# Designing a minibinder for a cupin domain protein

The target is a cupin domain protein from Paenibacillaceae.

Target sequence: MPRFDEWHASGPGIERKIFPPGETIMSMMAKLRAGAVGAAHSHPHEQLTFVVSGRLRLEMNGALSVAEAGEQFVIPGGAVHEVTALADTVVVETFTPLRADLLATIADDE

Starting binder: MTREEALRRAERAFLRAVRRAGGKYSRRTERQLRYGFRSFFNNAGGLLIRRRKRRAAFAALASNFPEFDERDARAIFRAVLRALR

Every structure here, and every rise or fall in binding, is a computational prediction that has not been checked by experiment.

## 1. Y35Q+N43T

Both swaps are in the binder's second helix, where Y35 rests against target A40, H41 and V80, while N43 hydrogen-bonds to target R16 and D101 and touches L102. The pair is predicted to diminish binding. No reliable docking geometry emerges, so the cause is unclear, and the starting design remains the incumbent.

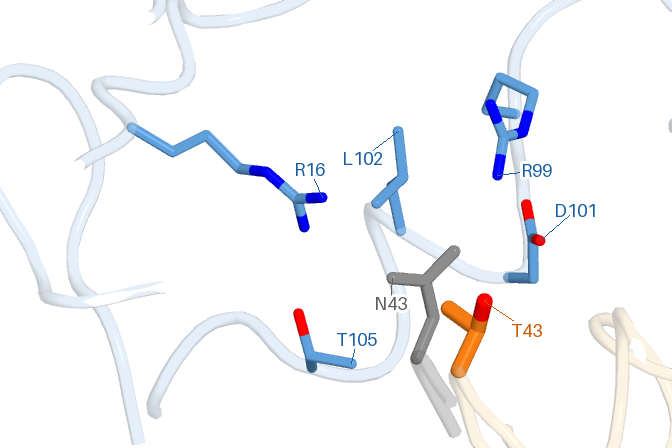
N43T near target R16, D101 and L102, with the old side chain in gray, the new one in orange and target residues in blue. Only one of the repeated predictions is pictured each time, with dashes for its possible hydrogen bonds; the text follows the consensus of the predictions, so the two can differ.

## 2. R38A+N43V

On helix 2, R38 has no consistent target partner, while N43 makes its hydrogen bonds to target R16 and D101. This variant is expected to be a much stronger binder and becomes the incumbent.

V43 gives up those bonds but stays against target D101 and L102, and binder N64 now hydrogen-bonds to D101. Binder R31 and S63 lose their contacts with target V80 and H45, respectively. A compact hydrophobic group may suit the surface beside L102 better than an amide, which must shed water to be buried, although R38A could also contribute.

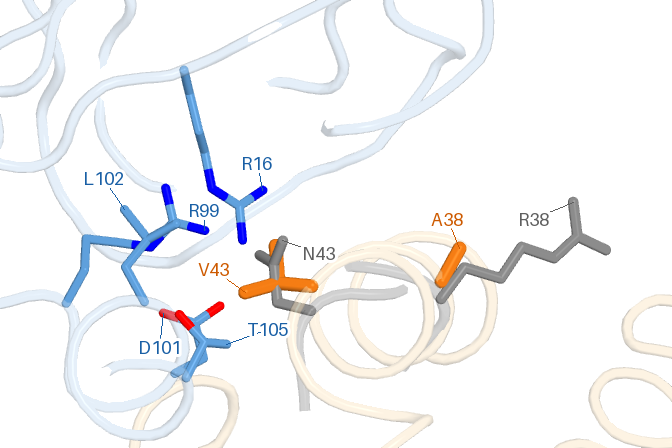
N43V and R38A, shown with target R16, D101 and L102.

## 3. S39Q+N64Y

Binder S39, in helix 2, lies against target H41 and hydrogen-bonds to the backbone of S42. Binder N64, in helix 3, touches target P44 and bonds to D101. Replacing both is predicted to be strongly deleterious. The model cannot place the binder with confidence, perhaps because one or both larger side chains overfill sites suited to short polar groups.

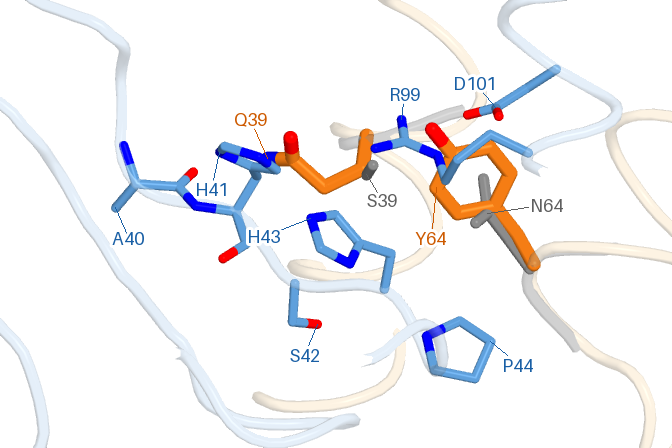
S39Q+N64Y laid onto the earlier design's pose, near target H41, S42, P44 and D101.

## 4. Y35L+L47F

Binder Y35 covers target A40, H41 and V80 and shares a backbone hydrogen bond with S42. Farther along helix 2, L47 meets target M1 and A104. By the model, the variant is far less likely to bind. It has no dependable pose, which suggests that hydrophobicity is not enough and that shape matters at one or both sites.

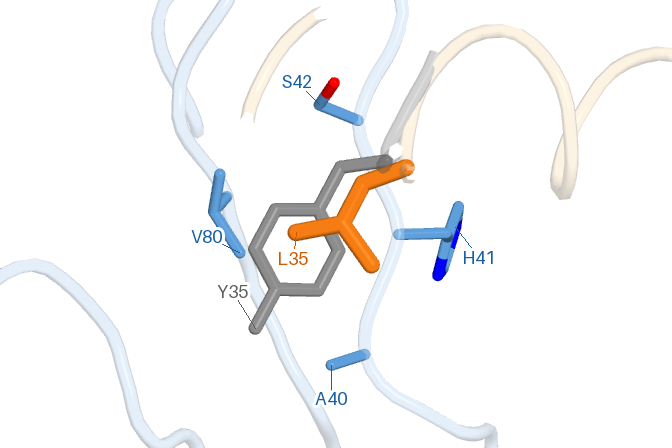
Y35L beside target A40, H41, S42 and V80.

## 5. A59G

A59, in the binder's third helix, only grazes target A100. Removing its methyl group is predicted to be harmful. Glycine keeps that faint contact, but the bond from binder N64 to target D101 disappears. Glycine favors helices much less than alanine does, so a looser helix 3 is a plausible cause.

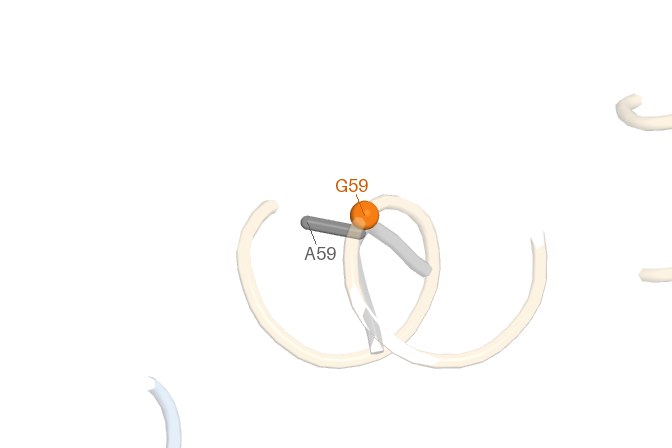
A59G, with no target residue close enough to be drawn.

## 6. K53R+A60L

K53, in the loop between binder helices 2 and 3, touches target M1 and forms a salt bridge with D108. Binder A60, in helix 3, sits against target D101. Together the swaps are predicted to diminish binding sharply, and no convincing complex forms. Since arginine preserves the charge, crowding by leucine is the likelier problem, though the two effects are not separated.

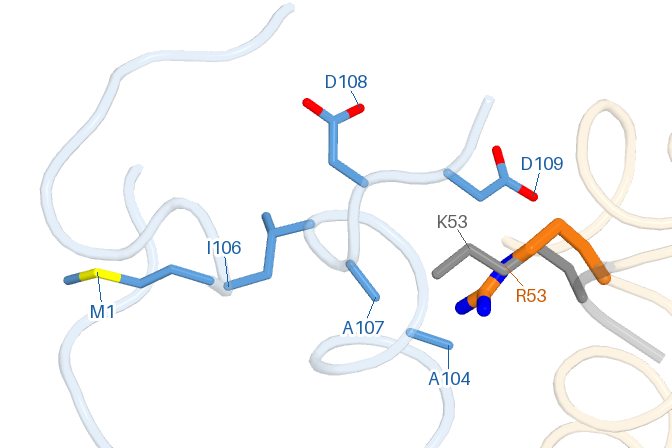
K53R near target M1, A104, I106 and D108.

## 7. Y35L+V43N

Leucine replaces the binder tyrosine lying on target A40, H41 and V80, while binder V43, against target D101 and L102, reverts to asparagine. The result is expected to be a weaker binder.

N43 recovers its bonds to target R16 and D101, as does binder S63 with target H45. However, N43 misses target L102, L35 retains only target V80, and binder G36 and S39 lose their hold on the target's H41–S42 segment. The restored hydrogen bonds apparently do not repay those losses.

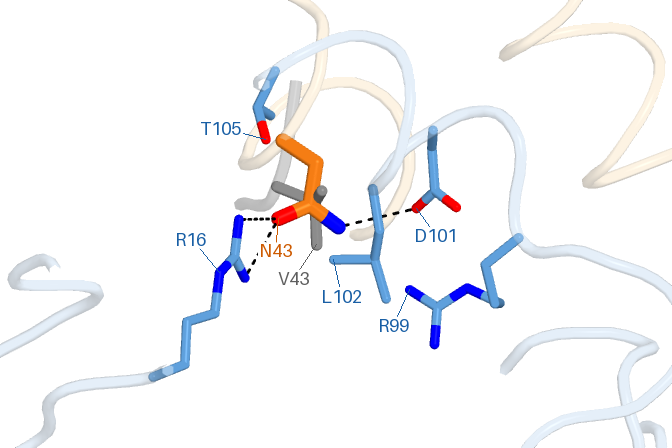
V43N with target R16, D101 and L102.

## 8. A44Y+A60W

Two binder alanines become aromatic: A44 in helix 2, which brushes target D101 and T105, and A60, which rests on D101. The combination is predicted to be very harmful. The model finds no trustworthy arrangement, probably because such large rings leave too little room for the target helix carrying D101.

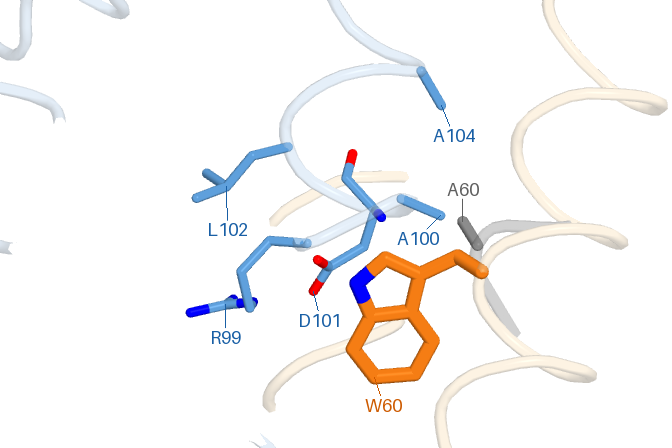
A60W overlaid on the earlier design's pose, beside target A100, D101 and A104.

## 9. S39Q+A44V

Binder S39 contacts target H41 and the S42 backbone, while binder A44 lightly touches target D101 and T105. With both enlarged, the design is much less likely to bind, by the model. Its placement is uncertain. Both variants containing S39Q have now fared badly, hinting that glutamine is too long to reproduce serine's hydrogen bond, but neither tests it alone.

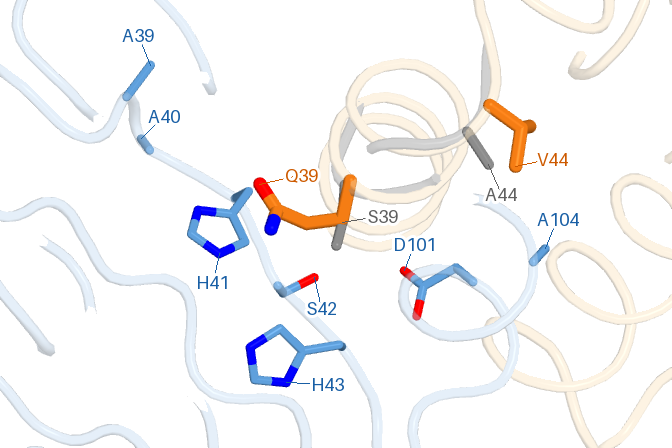
S39Q+A44V laid onto the earlier design's pose, with target H41, S42, D101 and A104.

## 10. A56V

A56, in binder helix 3, nestles against target A104. This small addition is predicted to be strongly deleterious. V56 still meets A104, but binder L47 no longer does, and binder S63 gains a contact with target D101. Valine may act as a wedge that shifts the neighboring packing, and its branched side chain is also less comfortable in a helix.

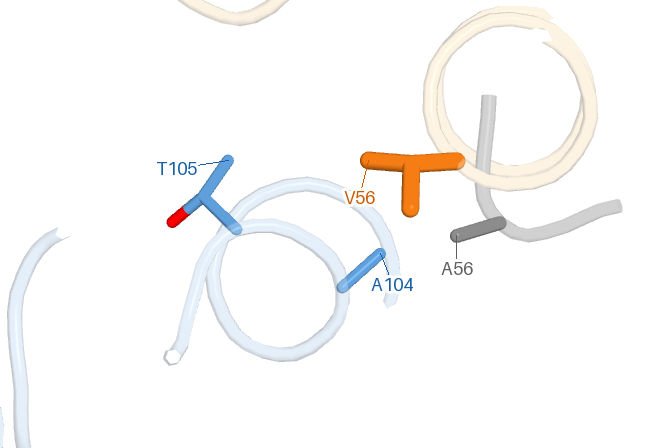
A56V next to target A104 and T105.

## 11. A62R+N64Q

In helix 3, A62 makes no lasting target contact, whereas N64 touches target P44 and hydrogen-bonds to D101. The variant is expected to be a far weaker binder.

Q64 turns instead to target H43 and the backbone of S42, R62 finds no steady partner, and binder K53 loses target M1. One extra methylene seems to steer the amide away from D101, although an indirect effect of the arginine cannot be excluded.

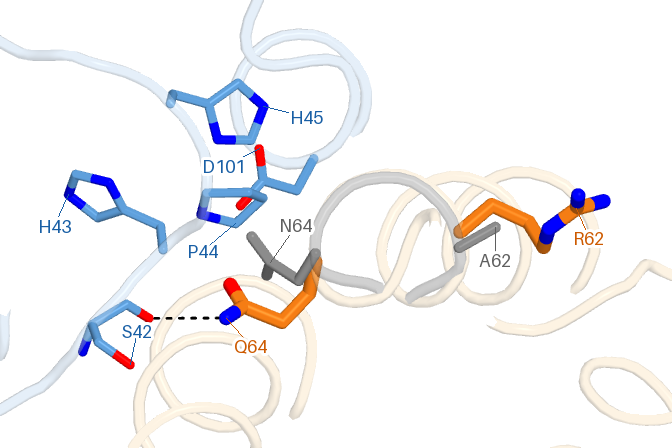
N64Q and A62R, shown with target S42, H43, P44 and D101.

## 12. Y35R+K53N

These swaps affect the binder ring covering target A40, H41 and V80 and the loop lysine that reaches target M1 and D108. They are predicted to diminish binding greatly, leaving no well-defined complex. Asparagine cannot form the salt bridge, and arginine brings a charge to a partly nonpolar patch. Either could be responsible.

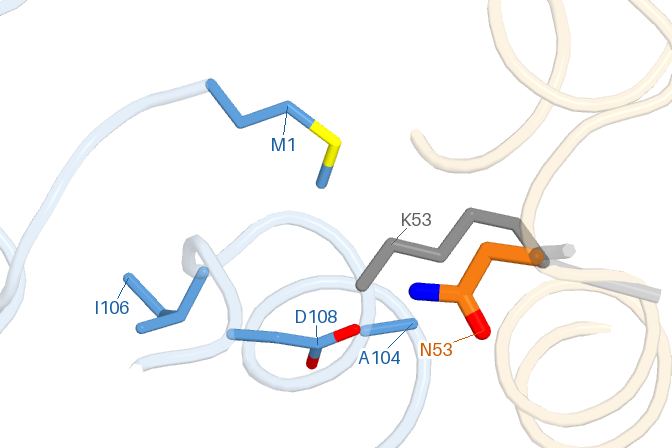
K53N superimposed on the earlier design's pose, near target M1, A104, I106 and D108.

## 13. Y35Q

This time Y35, the binder's contact with target A40, H41, S42 and V80, changes alone. The swap is predicted to be deleterious. Glutamine only skims target S42 and V80, and binder G36 loses its backbone bond to S42, though binder S63 gains a bond to target H45. The likely lesson is that position 35 needs nonpolar surface to lay against the target.

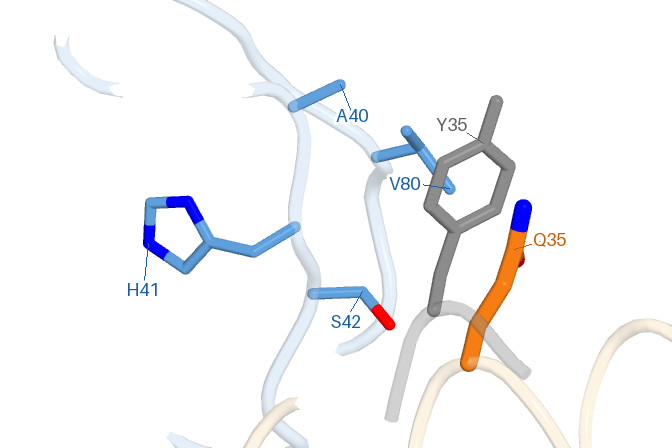
Y35Q beside target A40, H41, S42 and V80.

## 14. Y35I+A44V

Branched hydrophobic residues replace binder Y35, on target A40, H41 and V80, and binder A44, just within reach of target D101 and T105. The pair is predicted to boost binding, and both swaps join the incumbent.

I35 holds target H41 and V80, while V44 makes firmer contact with D101. Binder L47, R52 and S63 gain contacts with target T105, D108 and H45, respectively, though binder G36 loses its bond to target S42. Snugger packing may explain the gain, but neither swap can be credited alone. Position 35 evidently need not be aromatic, and valine's fit here casts more suspicion on S39Q in variant 9.

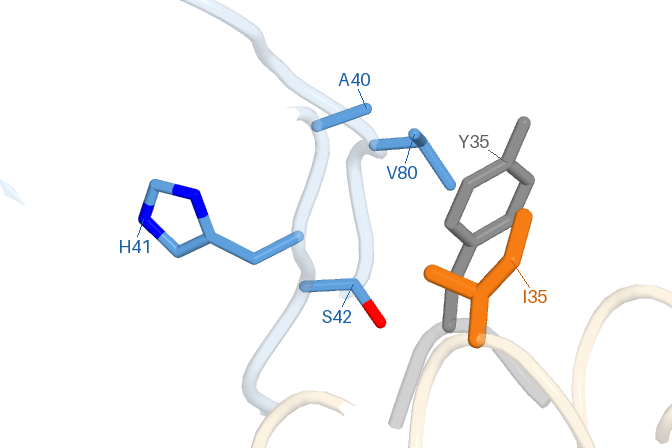
Y35I with target A40, H41, S42 and V80.

## 15. I35K+K53Y

Binder I35 rests on target H41 and V80. Binder K53 touches target M1, pairs with D108 and hydrogen-bonds to the backbones of A104 and I106. By the model, this variant is far less likely to bind. No credible pose is found, plausibly because the swaps remove a positive charge from a site that welcomes it and add one beside the target's hydrophobic V80.

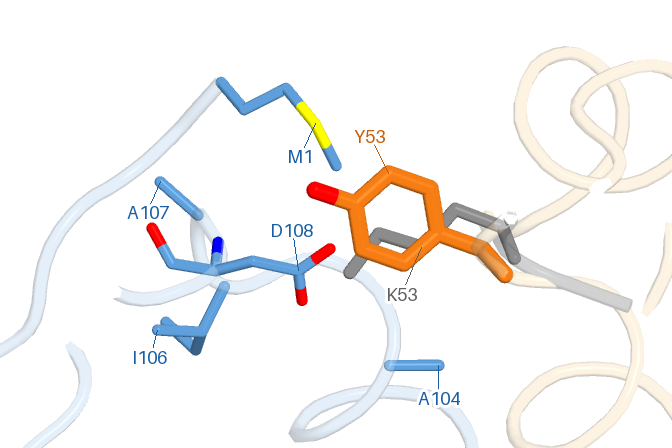
K53Y laid onto the earlier design's pose, near target M1, A104, I106 and D108.

## 16. A60F

Binder A60 presents just a methyl group to target D101. Adding a phenyl ring is predicted to be severely harmful, and the binder no longer docks reliably. This single swap supports what the earlier leucine and tryptophan pairs suggested: helix 3 probably runs too close to the target here to accommodate bulk.

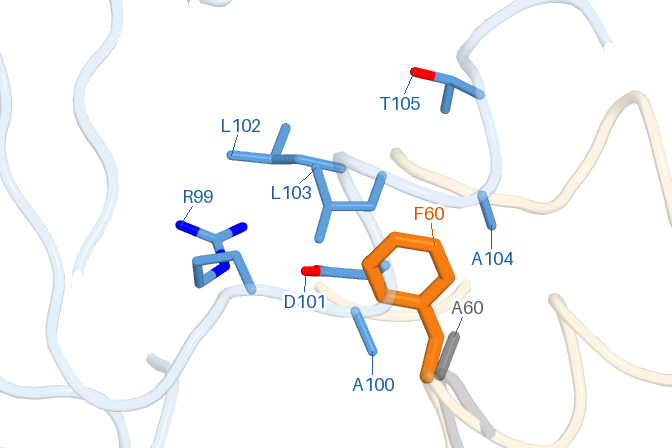
A60F overlaid on the earlier design's pose, beside target A100, D101 and A104.

## 17. L47P+N64A

Binder L47 lies against target A104 and T105, and binder N64 supplies a hydrogen bond to target D101. The variant is expected to be a much weaker binder. It has no settled pose to inspect, but proline could distort helix 2, and alanine's side chain cannot make the hydrogen bond.

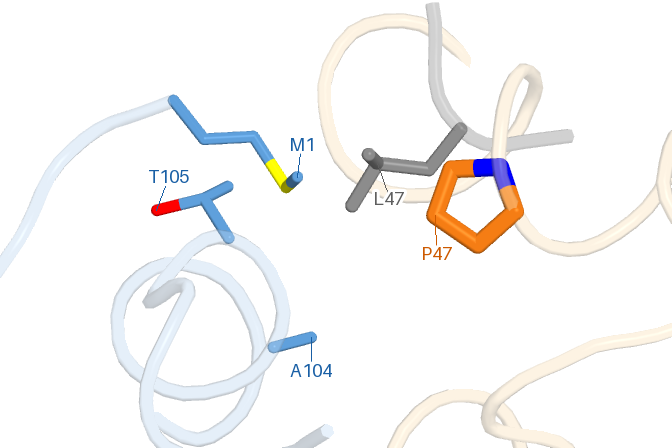
L47P near target M1, A104 and T105.

## 18. I35A+G36N

Of these neighbors in helix 2, I35 contacts target H41 and V80, while G36 grazes target S42. Swapping both is predicted to diminish binding. A35 merely brushes S42, and N36 makes only glancing contact with target S42, H43 and P44. Binder L47 and R52 also let go of target T105 and D108. These light touches seem a poor substitute for isoleucine's packing.

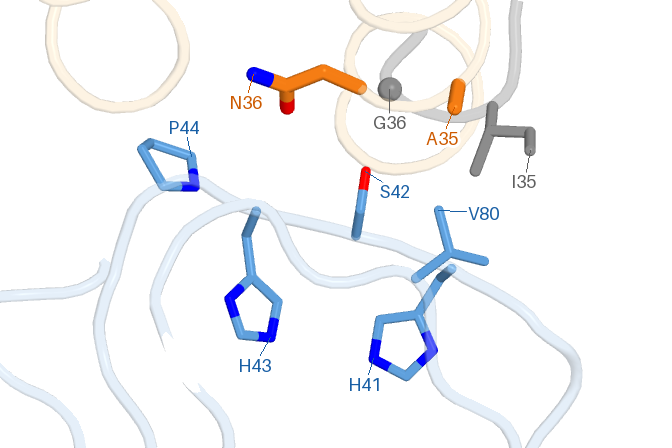
I35A+G36N with target H41, S42, H43, P44 and V80.

## 19. A21L

A21 sits in the binder's first helix and has no regular contact with the target. The swap is predicted to be beneficial and is kept. L21 does not engage the target either, and binder L47 and R52 lose their contacts with target T105 and D108. The contacts do not explain the gain, though leucine might steady the binder's own fold.

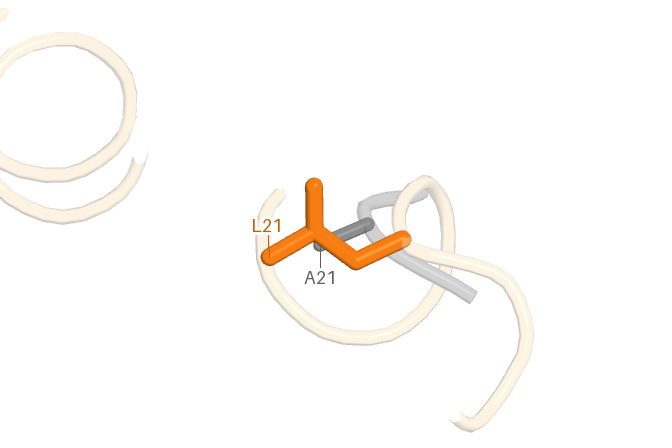
A21L, with no target residue near enough to be shown.

## What this target wants from a binder

The best design carries A21L+Y35I+R38A+N43V+A44V. Its interface is modelled with confidence, and it is expected to be a much stronger binder than the starting design.

Final binder: MTREEALRRAERAFLRAVRRLGGKYSRRTERQLRIGFASFFNVVGGLLIRRRKRRAAFAALASNFPEFDERDARAIFRAVLRALR

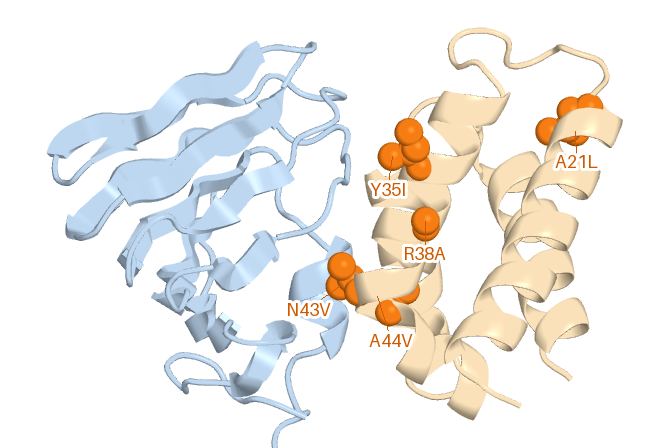
The final complex, with the target in pale blue, the binder in pale orange and side chains that differ from the start as orange spheres.

Facing the target's loops, the predictions favor a substantial hydrophobic side chain at binder position 35 that reaches both target H41 and V80, as isoleucine and tyrosine do. They also favor keeping the short, polar binder S39, which bonds to the target's S42 backbone. Binder S63 bonds to target H45 and the L98 backbone, and binder P66 rests on target P44, but no variant alters either.

Along the target helix from A100 to T105, the predictions favor a close fit: compact valines at binder positions 43 and 44, leucine at 47, and alanines at 56 and 60. Binder N64 has the reach to hydrogen-bond to target D101, while binder K53 pairs with target D108 and bonds to the nearby backbone. Away from the interface, leucine is preferred to alanine at binder position 21.

The clearest things to avoid in the binder, each predicted from a single swap, are extra bulk at 56 or 60, glycine at 59 and glutamine at 35. Paired swaps argue more tentatively against a positive charge at 35, a longer side chain at 39, proline or phenylalanine at 47, and replacing K53 or N64.